# Side-chain preferences at a nanobody interface with a bacterial ABM domain

A helical tryptophan, with neighbouring residues of the binder's CDR3 loop resting against it, is the landmark of this site on a bacterial ABM domain-containing protein. Around it lie further hydrophobic side chains and several acidic ones.

Target sequence: MFNNVGWIIEGKIRKGHEAEFKAVVNEMVAATKKEGGTLNYQYYVTDDGNVLIYEHFKDSKSAHKHIDSWDNFADRWIAAAEPTRLVHLGDMPQDLRERHSGLQSTLYHPYAGFERSGGKAH

Starting nanobody (VHH) sequence: EVQLVESGGGLVQPGGSLTLSCAASGSVSYIIIRAWYRQAPGKKRELVAEITRKGIINYMDSVKGRFTISRDNAKNSVYLQMNSLRAEDTAVYYCAALTRYSVFKISYHWGQGTLVTVSS

Predicted starting complex, target first:
């Protein structure tokens, strides 16, 4: 069974904050790219400003490190976007789930699958 | 734990001006957005103007060019300068603050409201 944890976040860009959202997200992507335990960090948007974010971590320790880094951007992100839905993925310890909270979420447990750990070779 | 106190409402003639003030106290370091809302009789409360911690300002369309939001961080206060007032601006005006305490733990805080009446 895989030990990965992650989450899906849905939200809306606040009207009039599109430039600020783009700026803070670009900075967050650059900072997150340096995190060795963050396996995926992907923002998706619709033409009318809905956002879906997929974040996937090697393990719970890596997710905690990402939250530490995210705190540097958090106020700017919340000012620019409204989070609306949260889904938690993996066997997430209670301390991590409580830390990544403030929105009602659905927890999905591992069922079947794999992480391609040999991705270094393609 | 954030308290907001509005002042400056009153009766004015059409075309007149009024300045609303809102002082914040308590856990003000958690405030990420300051805003003015209004509610006319029989209508929904609506956003009038907002200013973010970074200083980004938004107005509702019907007040653009007439209303100006500003702030004084030393006094933890925001202001709404209302010019060229119209009868349709008559409403109770509410100061609001959005706070953030953790990843998605956010809360709205409201003042008691101050009445603005535009009429002869």
């Amino acid at each position: 069974m895989f030990n990965n944890v992650g989450w899906i976040i849905e939200g809306k860009i606040r009207k009039g904050h599109e430039a600020e959202f783009k700026a803070v997200v670009n900075e967050m992507v650059a900072a997150t790219k340096k995190e060795g335990g963050t396996l995926n960090y992907q923002y998706y948007v619709t033409d009318d400003g809905n956002v879906l974010i997929y974040e996937h971590f090697k393990d719970s320790k890596s997710a905690h490190k990402h939250i530490d880094s995210w705190d540097n951007f958090a106020d700017r992100w919340i000012a620019a976007a409204e989070p609306t839905r949260l889904v938690h993925l993996g066997d997430m310890p209670q301390d991590l789930r409580e830390r990544h909270s403030g929105l009602q979420s659905t927890l999905y447990h591992p069922y079947a699958g794999f992480e391609r750990s040999g991705g270094k070779a393609h | 734990e954030v308290q907001l106190v509005e002042s400056g409402g009153g009766l004015v003639q059409p075309g007149g001006s009024l300045t609303l003030s809102c002082a914040a106290s308590g856990s003000v370091s958690y405030i990420i957005i300051r805003a003015w809302y209004r509610q006319a009789p029989g209508k929904k409360r609506e956003l009038v103007a907002e200013i973010t911690r970074k200083g980004i300002i938004n107005y509702m369309d019907s007040v653009k060019g007439r209303f100006t939001i500003s702030r004084d961080n030393a006094k933890n206060s925001v202001y709404l300068q209302m010019n060229s007032l119209r009868a349709e601006d008559t409403a109770v005006y509410y100061c609001a603050a959005l706070t953030r305490y953790s990843v998605f733990k956010i809360s709205y805080h409201w003042g008691q409201g101050t009445l603005v009446t535009v009429s002869s």

Residues are numbered sequentially along each chain, not by an antibody scheme. The structures, and every verdict on whether binding improves, declines or holds, are computed rather than measured.

In the starting model, binder V103 and F104 meet that tryptophan, W70. Binder I32 and I33 lie against the target's helical stretch from D75 to A79, while binder R53 and R100 both form salt bridges with target D75.

## Peripheral positions in CDR2 and CDR1

Round 1 introduces N58D in CDR2, and the variant is predicted to associate about as readily as the starting design, which is retained. The asparagine hydrogen-bonds to target H17, whereas the similarly sized but charged aspartate cannot be placed with confidence. The even result suggests that the amide itself is dispensable.

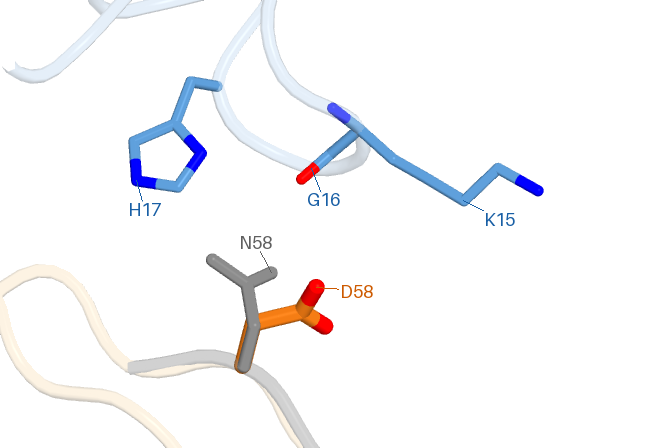
N58D near target K15, G16 and H17, with the variant laid onto the earlier pose, the old side chain in gray, the new one in orange and target residues in blue. Dashes in these pictures mark polar contacts in a single prediction; the discussion ignores those that don't recur across predictions.

In round 2, the predicted effect of Y30K in CDR1 is to strengthen binding, and the replacement is carried forward. Neither tyrosine nor lysine keeps a steady contact with the target, so the contacts do not explain the gain.

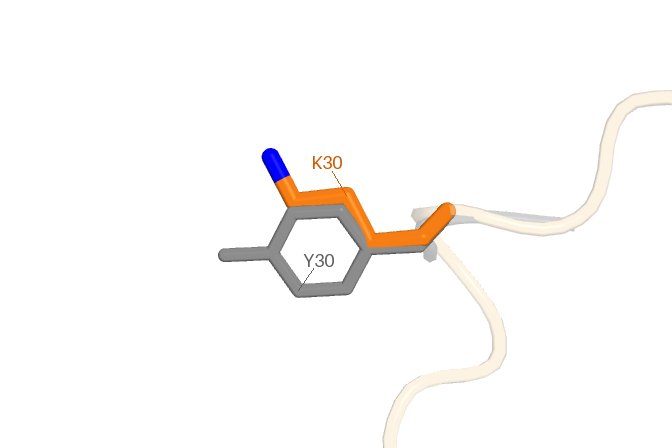
Y30K, with the old binder laid onto the new pose and no target residue close enough to draw.

## CDR3 and the flanking target loop

Round 3 makes the CDR3 replacement R100V, which produces looser computed binding than the best design so far. In that design, binder R100 rests on target A74 and now pairs with D71 instead of D75. Valine has no reliable placement, and a short, neutral side chain cannot form a salt bridge to either aspartate, which probably accounts for the loss.

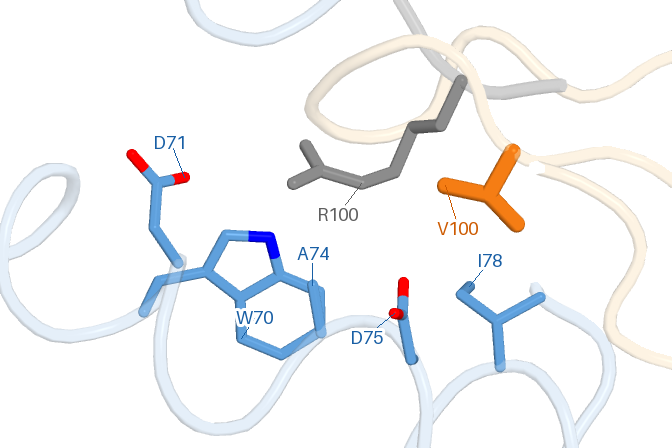
R100V beside target W70, D71, A74, D75 and I78.

The L98I variant of round 4 is predicted to associate less readily than the best design so far. Binder L98, in CDR3, only grazes target I78, and the isoleucine's position is uncertain. Moving the branch nearer the backbone may disturb the base of the loop, although so faint a contact offers little evidence.

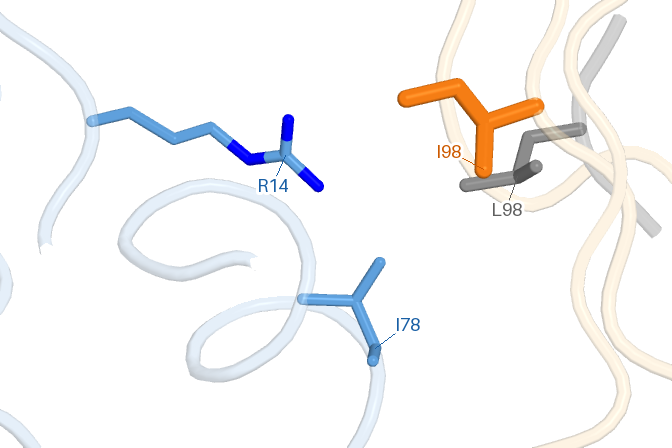
L98I with target R14 and I78.

Round 5 returns to CDR2 with N58Q, whose expected effect is to weaken binding. In the best design so far, binder N58 merely brushes target H17 and E20, whereas the longer glutamine lies against H17. Closer contact is thus no guarantee of improvement. Since aspartate is tolerated here, the extra length may be the difficulty.

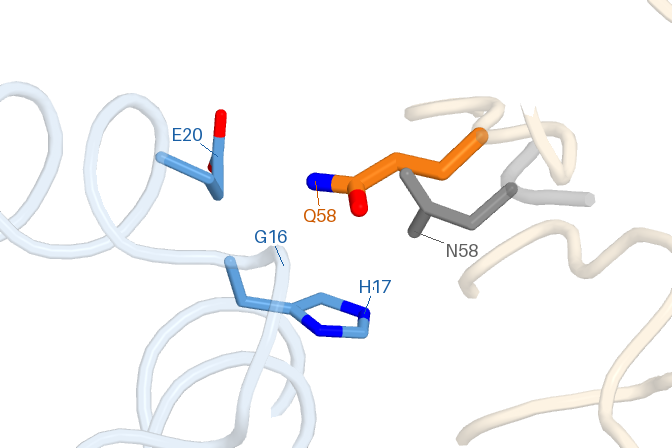
N58Q with target G16, H17 and E20.

In round 6, R100S gives far looser modelled binding than the best design so far. The arginine's salt bridge to target D71 and its packing against A74 give way to a serine with no dependable pose. Serine lacks the charge, as valine does, and offers less nonpolar surface, which may explain the larger penalty.

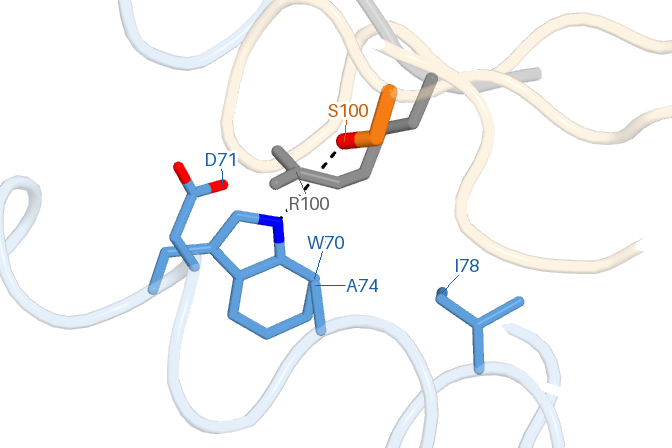
R100S beside target W70, D71, A74 and I78.

With Y108D in CDR3, the round 7 variant is predicted to associate much less readily than the best design so far. The tyrosine makes only glancing contact with target R14, and the aspartate is not confidently located, despite a charge that could complement that arginine. The lost contact seems too small to explain the result, so the aromatic ring may instead support the binder's own loop structure.

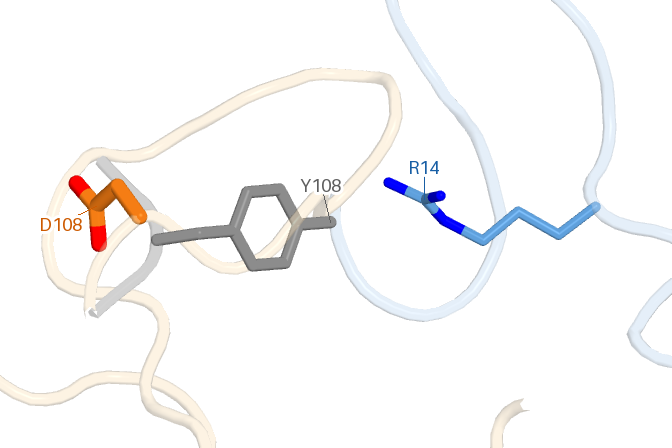
Y108D near target R14, with the variant laid onto the earlier pose.

## The helical face and its adjoining loop

In round 8, what I33F does to predicted binding is weaken it. Binder I33, in CDR1, sits against target A79, but the model gives no trustworthy position for phenylalanine. An alanine lets a partner come close to the helix, and a rigid aromatic ring may be too bulky for that approach.

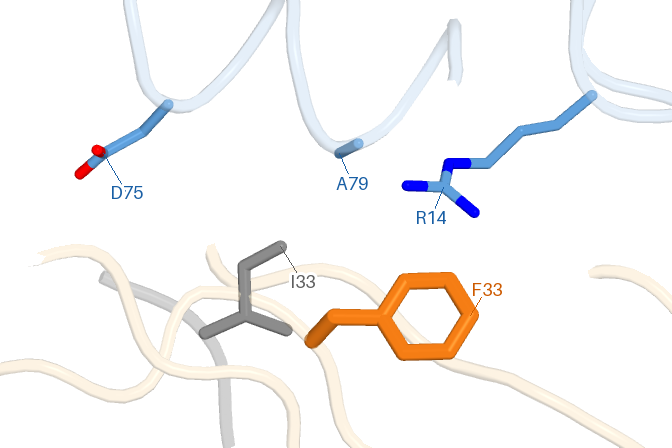
I33F with target R14, D75 and A79.

Round 9 places V103T in CDR3, producing computed binding roughly equivalent to that of the best design so far. Threonine resembles valine in shape, keeps its packing against target W70 and H100, and adds a hydrogen bond to the backbone of target R99. Binder F104 also gains contact with target H100, and binder I106 with target I78. The cost of removing water from the hydroxyl may offset these additions, and valine is retained.

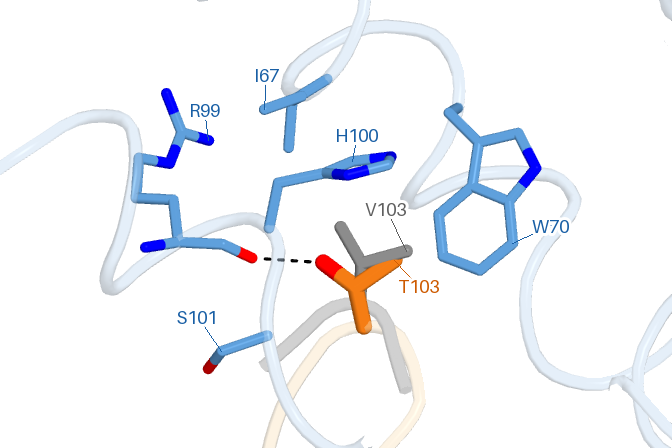
V103T among target I67, W70, R99, H100 and S101.

The I32N variant of round 10 is expected to associate far less readily than the best design so far. Binder I32, in CDR1, lies against target D75 and I78, while the asparagine cannot be positioned reliably. The two side chains are broadly similar in size, so the loss of nonpolar, branched character is the likelier cause.

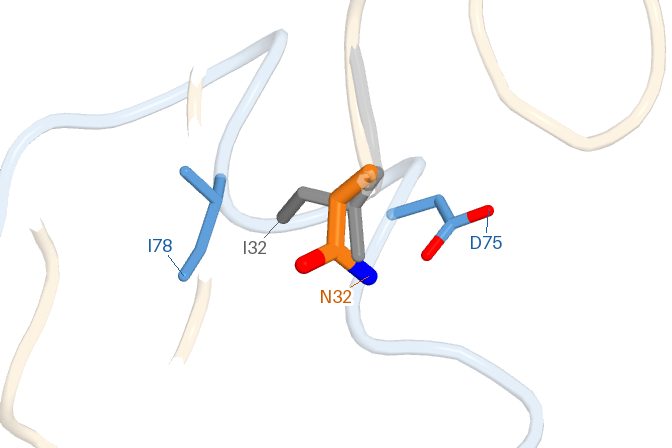
I32N near target D75 and I78, with the variant laid onto the earlier pose.

In round 11, the modelled effect of R53K in CDR2 is to strengthen binding, and it joins Y30K in the best design so far. Arginine both packs against target D75 and forms a salt bridge with it, while lysine keeps just the salt bridge in this model. The slimmer, flexible lysine may fit the charge pair more comfortably, but the contacts alone do not establish why it is preferred.

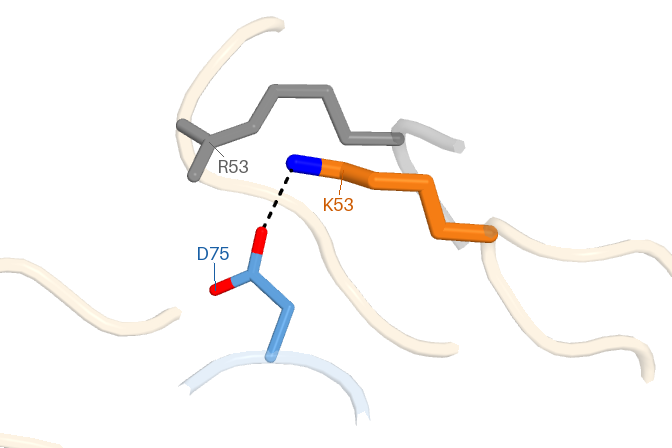
R53K with target D75.

Round 12 brings S102G in CDR3, which yields about the same predicted binding as the best design so far and is not carried forward. Neither residue holds a persistent contact with the target, consistent with a side chain that contributes little to the interface.

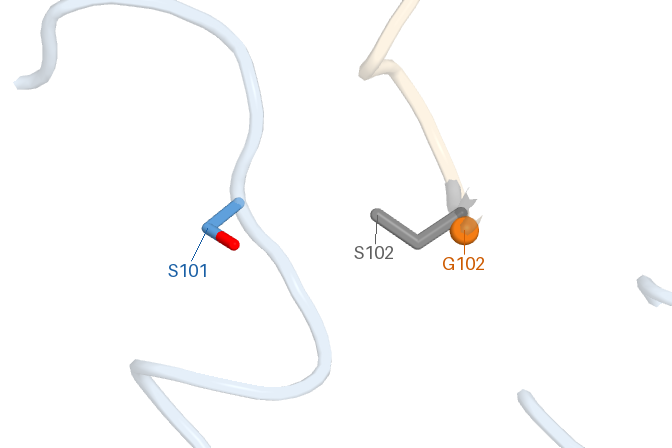
Binder replacement S102G near target S101.

The round 13 variant, R100Q, is predicted to associate less readily than the best design so far. In that design, binder R100 lies along target A74 and I78 and forms a salt bridge with D75. The neutral glutamine only skims target W70 and A74, and the binder shifts its pose.

Binder I33 gains contact with target I78, and binder T52 packs against and hydrogen-bonds to target D75. That aspartate, however, loses its packing with binder I32 and its salt bridge with binder K53. A close approach of like charges, binder K54 and target R76, also disappears, but this relief and the new contacts apparently fail to repay the lost salt bridges.

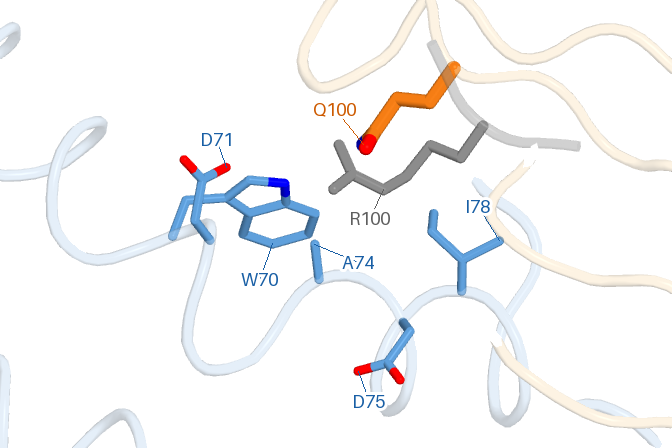
R100Q beside target W70, D71, A74, D75 and I78.

In round 14, R100I produces far looser computed binding than the best design so far. Isoleucine preserves the packing against target A74 and I78 and adds W70, but cannot keep the salt bridge to D75. Binder F104 meanwhile gains target W77, yet loses L86, G102 and its backbone hydrogen bond with S101. Hydrophobic contact at position 100 therefore seems a poor substitute for arginine, and it may unsettle the rest of CDR3.

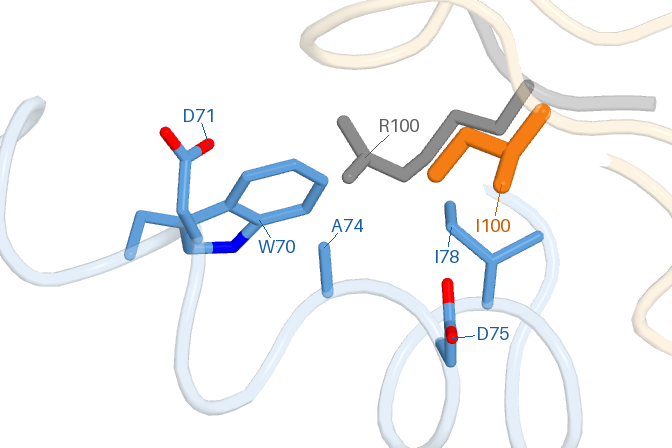
R100I beside target W70, D71, A74, D75 and I78.

In round 15, the predicted effect of I32V is to strengthen binding, and the replacement is kept. Valine maintains the contact with target D75 but no longer reaches I78, while binder F104 gains packing against target W77. That gain also accompanies R100I, so it does not by itself ensure improvement. Taken with I32N, the result suggests that position 32 suits a compact, nonpolar, branched side chain.

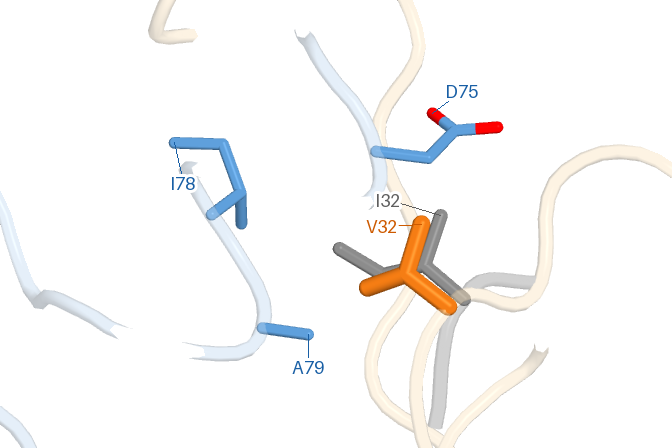
I32V with target D75, I78 and A79.

## The interface as a whole

The best design overall carries Y30K, I32V and R53K. It ranks far above the starting design in predicted binding, and its interface is modelled with moderate confidence.

Final nanobody sequence: EVQLVESGGGLVQPGGSLTLSCAASGSVSKIVIRAWYRQAPGKKRELVAEITKKGIINYMDSVKGRFTISRDNAKNSVYLQMNSLRAEDTAVYYCAALTRYSVFKISYHWGQGTLVTVSS

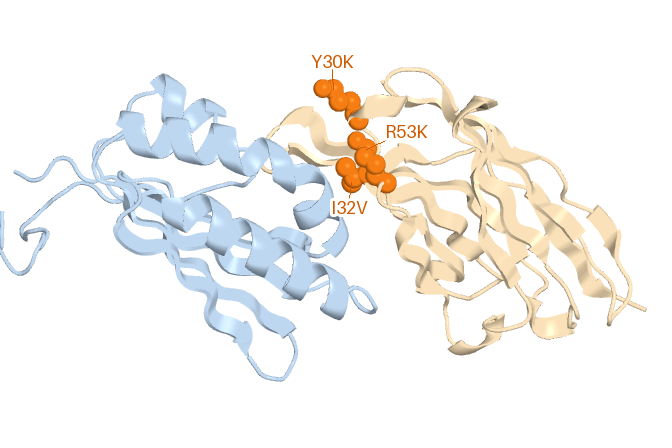
The whole final complex, with the target in pale blue, the binder in pale orange and the side chains of Y30K, I32V and R53K as orange spheres.

The predictions favor a binder that combines hydrophobic packing with positive charge directed at the target's helical aspartates. Binder F104 appears to be the anchor, lying among target I9, W70, W77, I78, P83, L86, G102 and L103 and pairing backbone to backbone with S101. It is never replaced, so the case for a large aromatic residue there rests on contacts alone. Beside it, either valine or threonine suits position 103.

Facing target D75, the preferred binder residues are arginine at 100, lysine at 53 and valine at 32, with isoleucine at 33 against target A79. Lysine at 30, leucine at 98 and tyrosine at 108 are also favored, despite little or no direct contact. The predictions argue against glutamine at 58, isoleucine at 98 and a bulky ring at 33, and above all against asparagine at 32, aspartate at 108 and giving up the long, charged side chain at 100.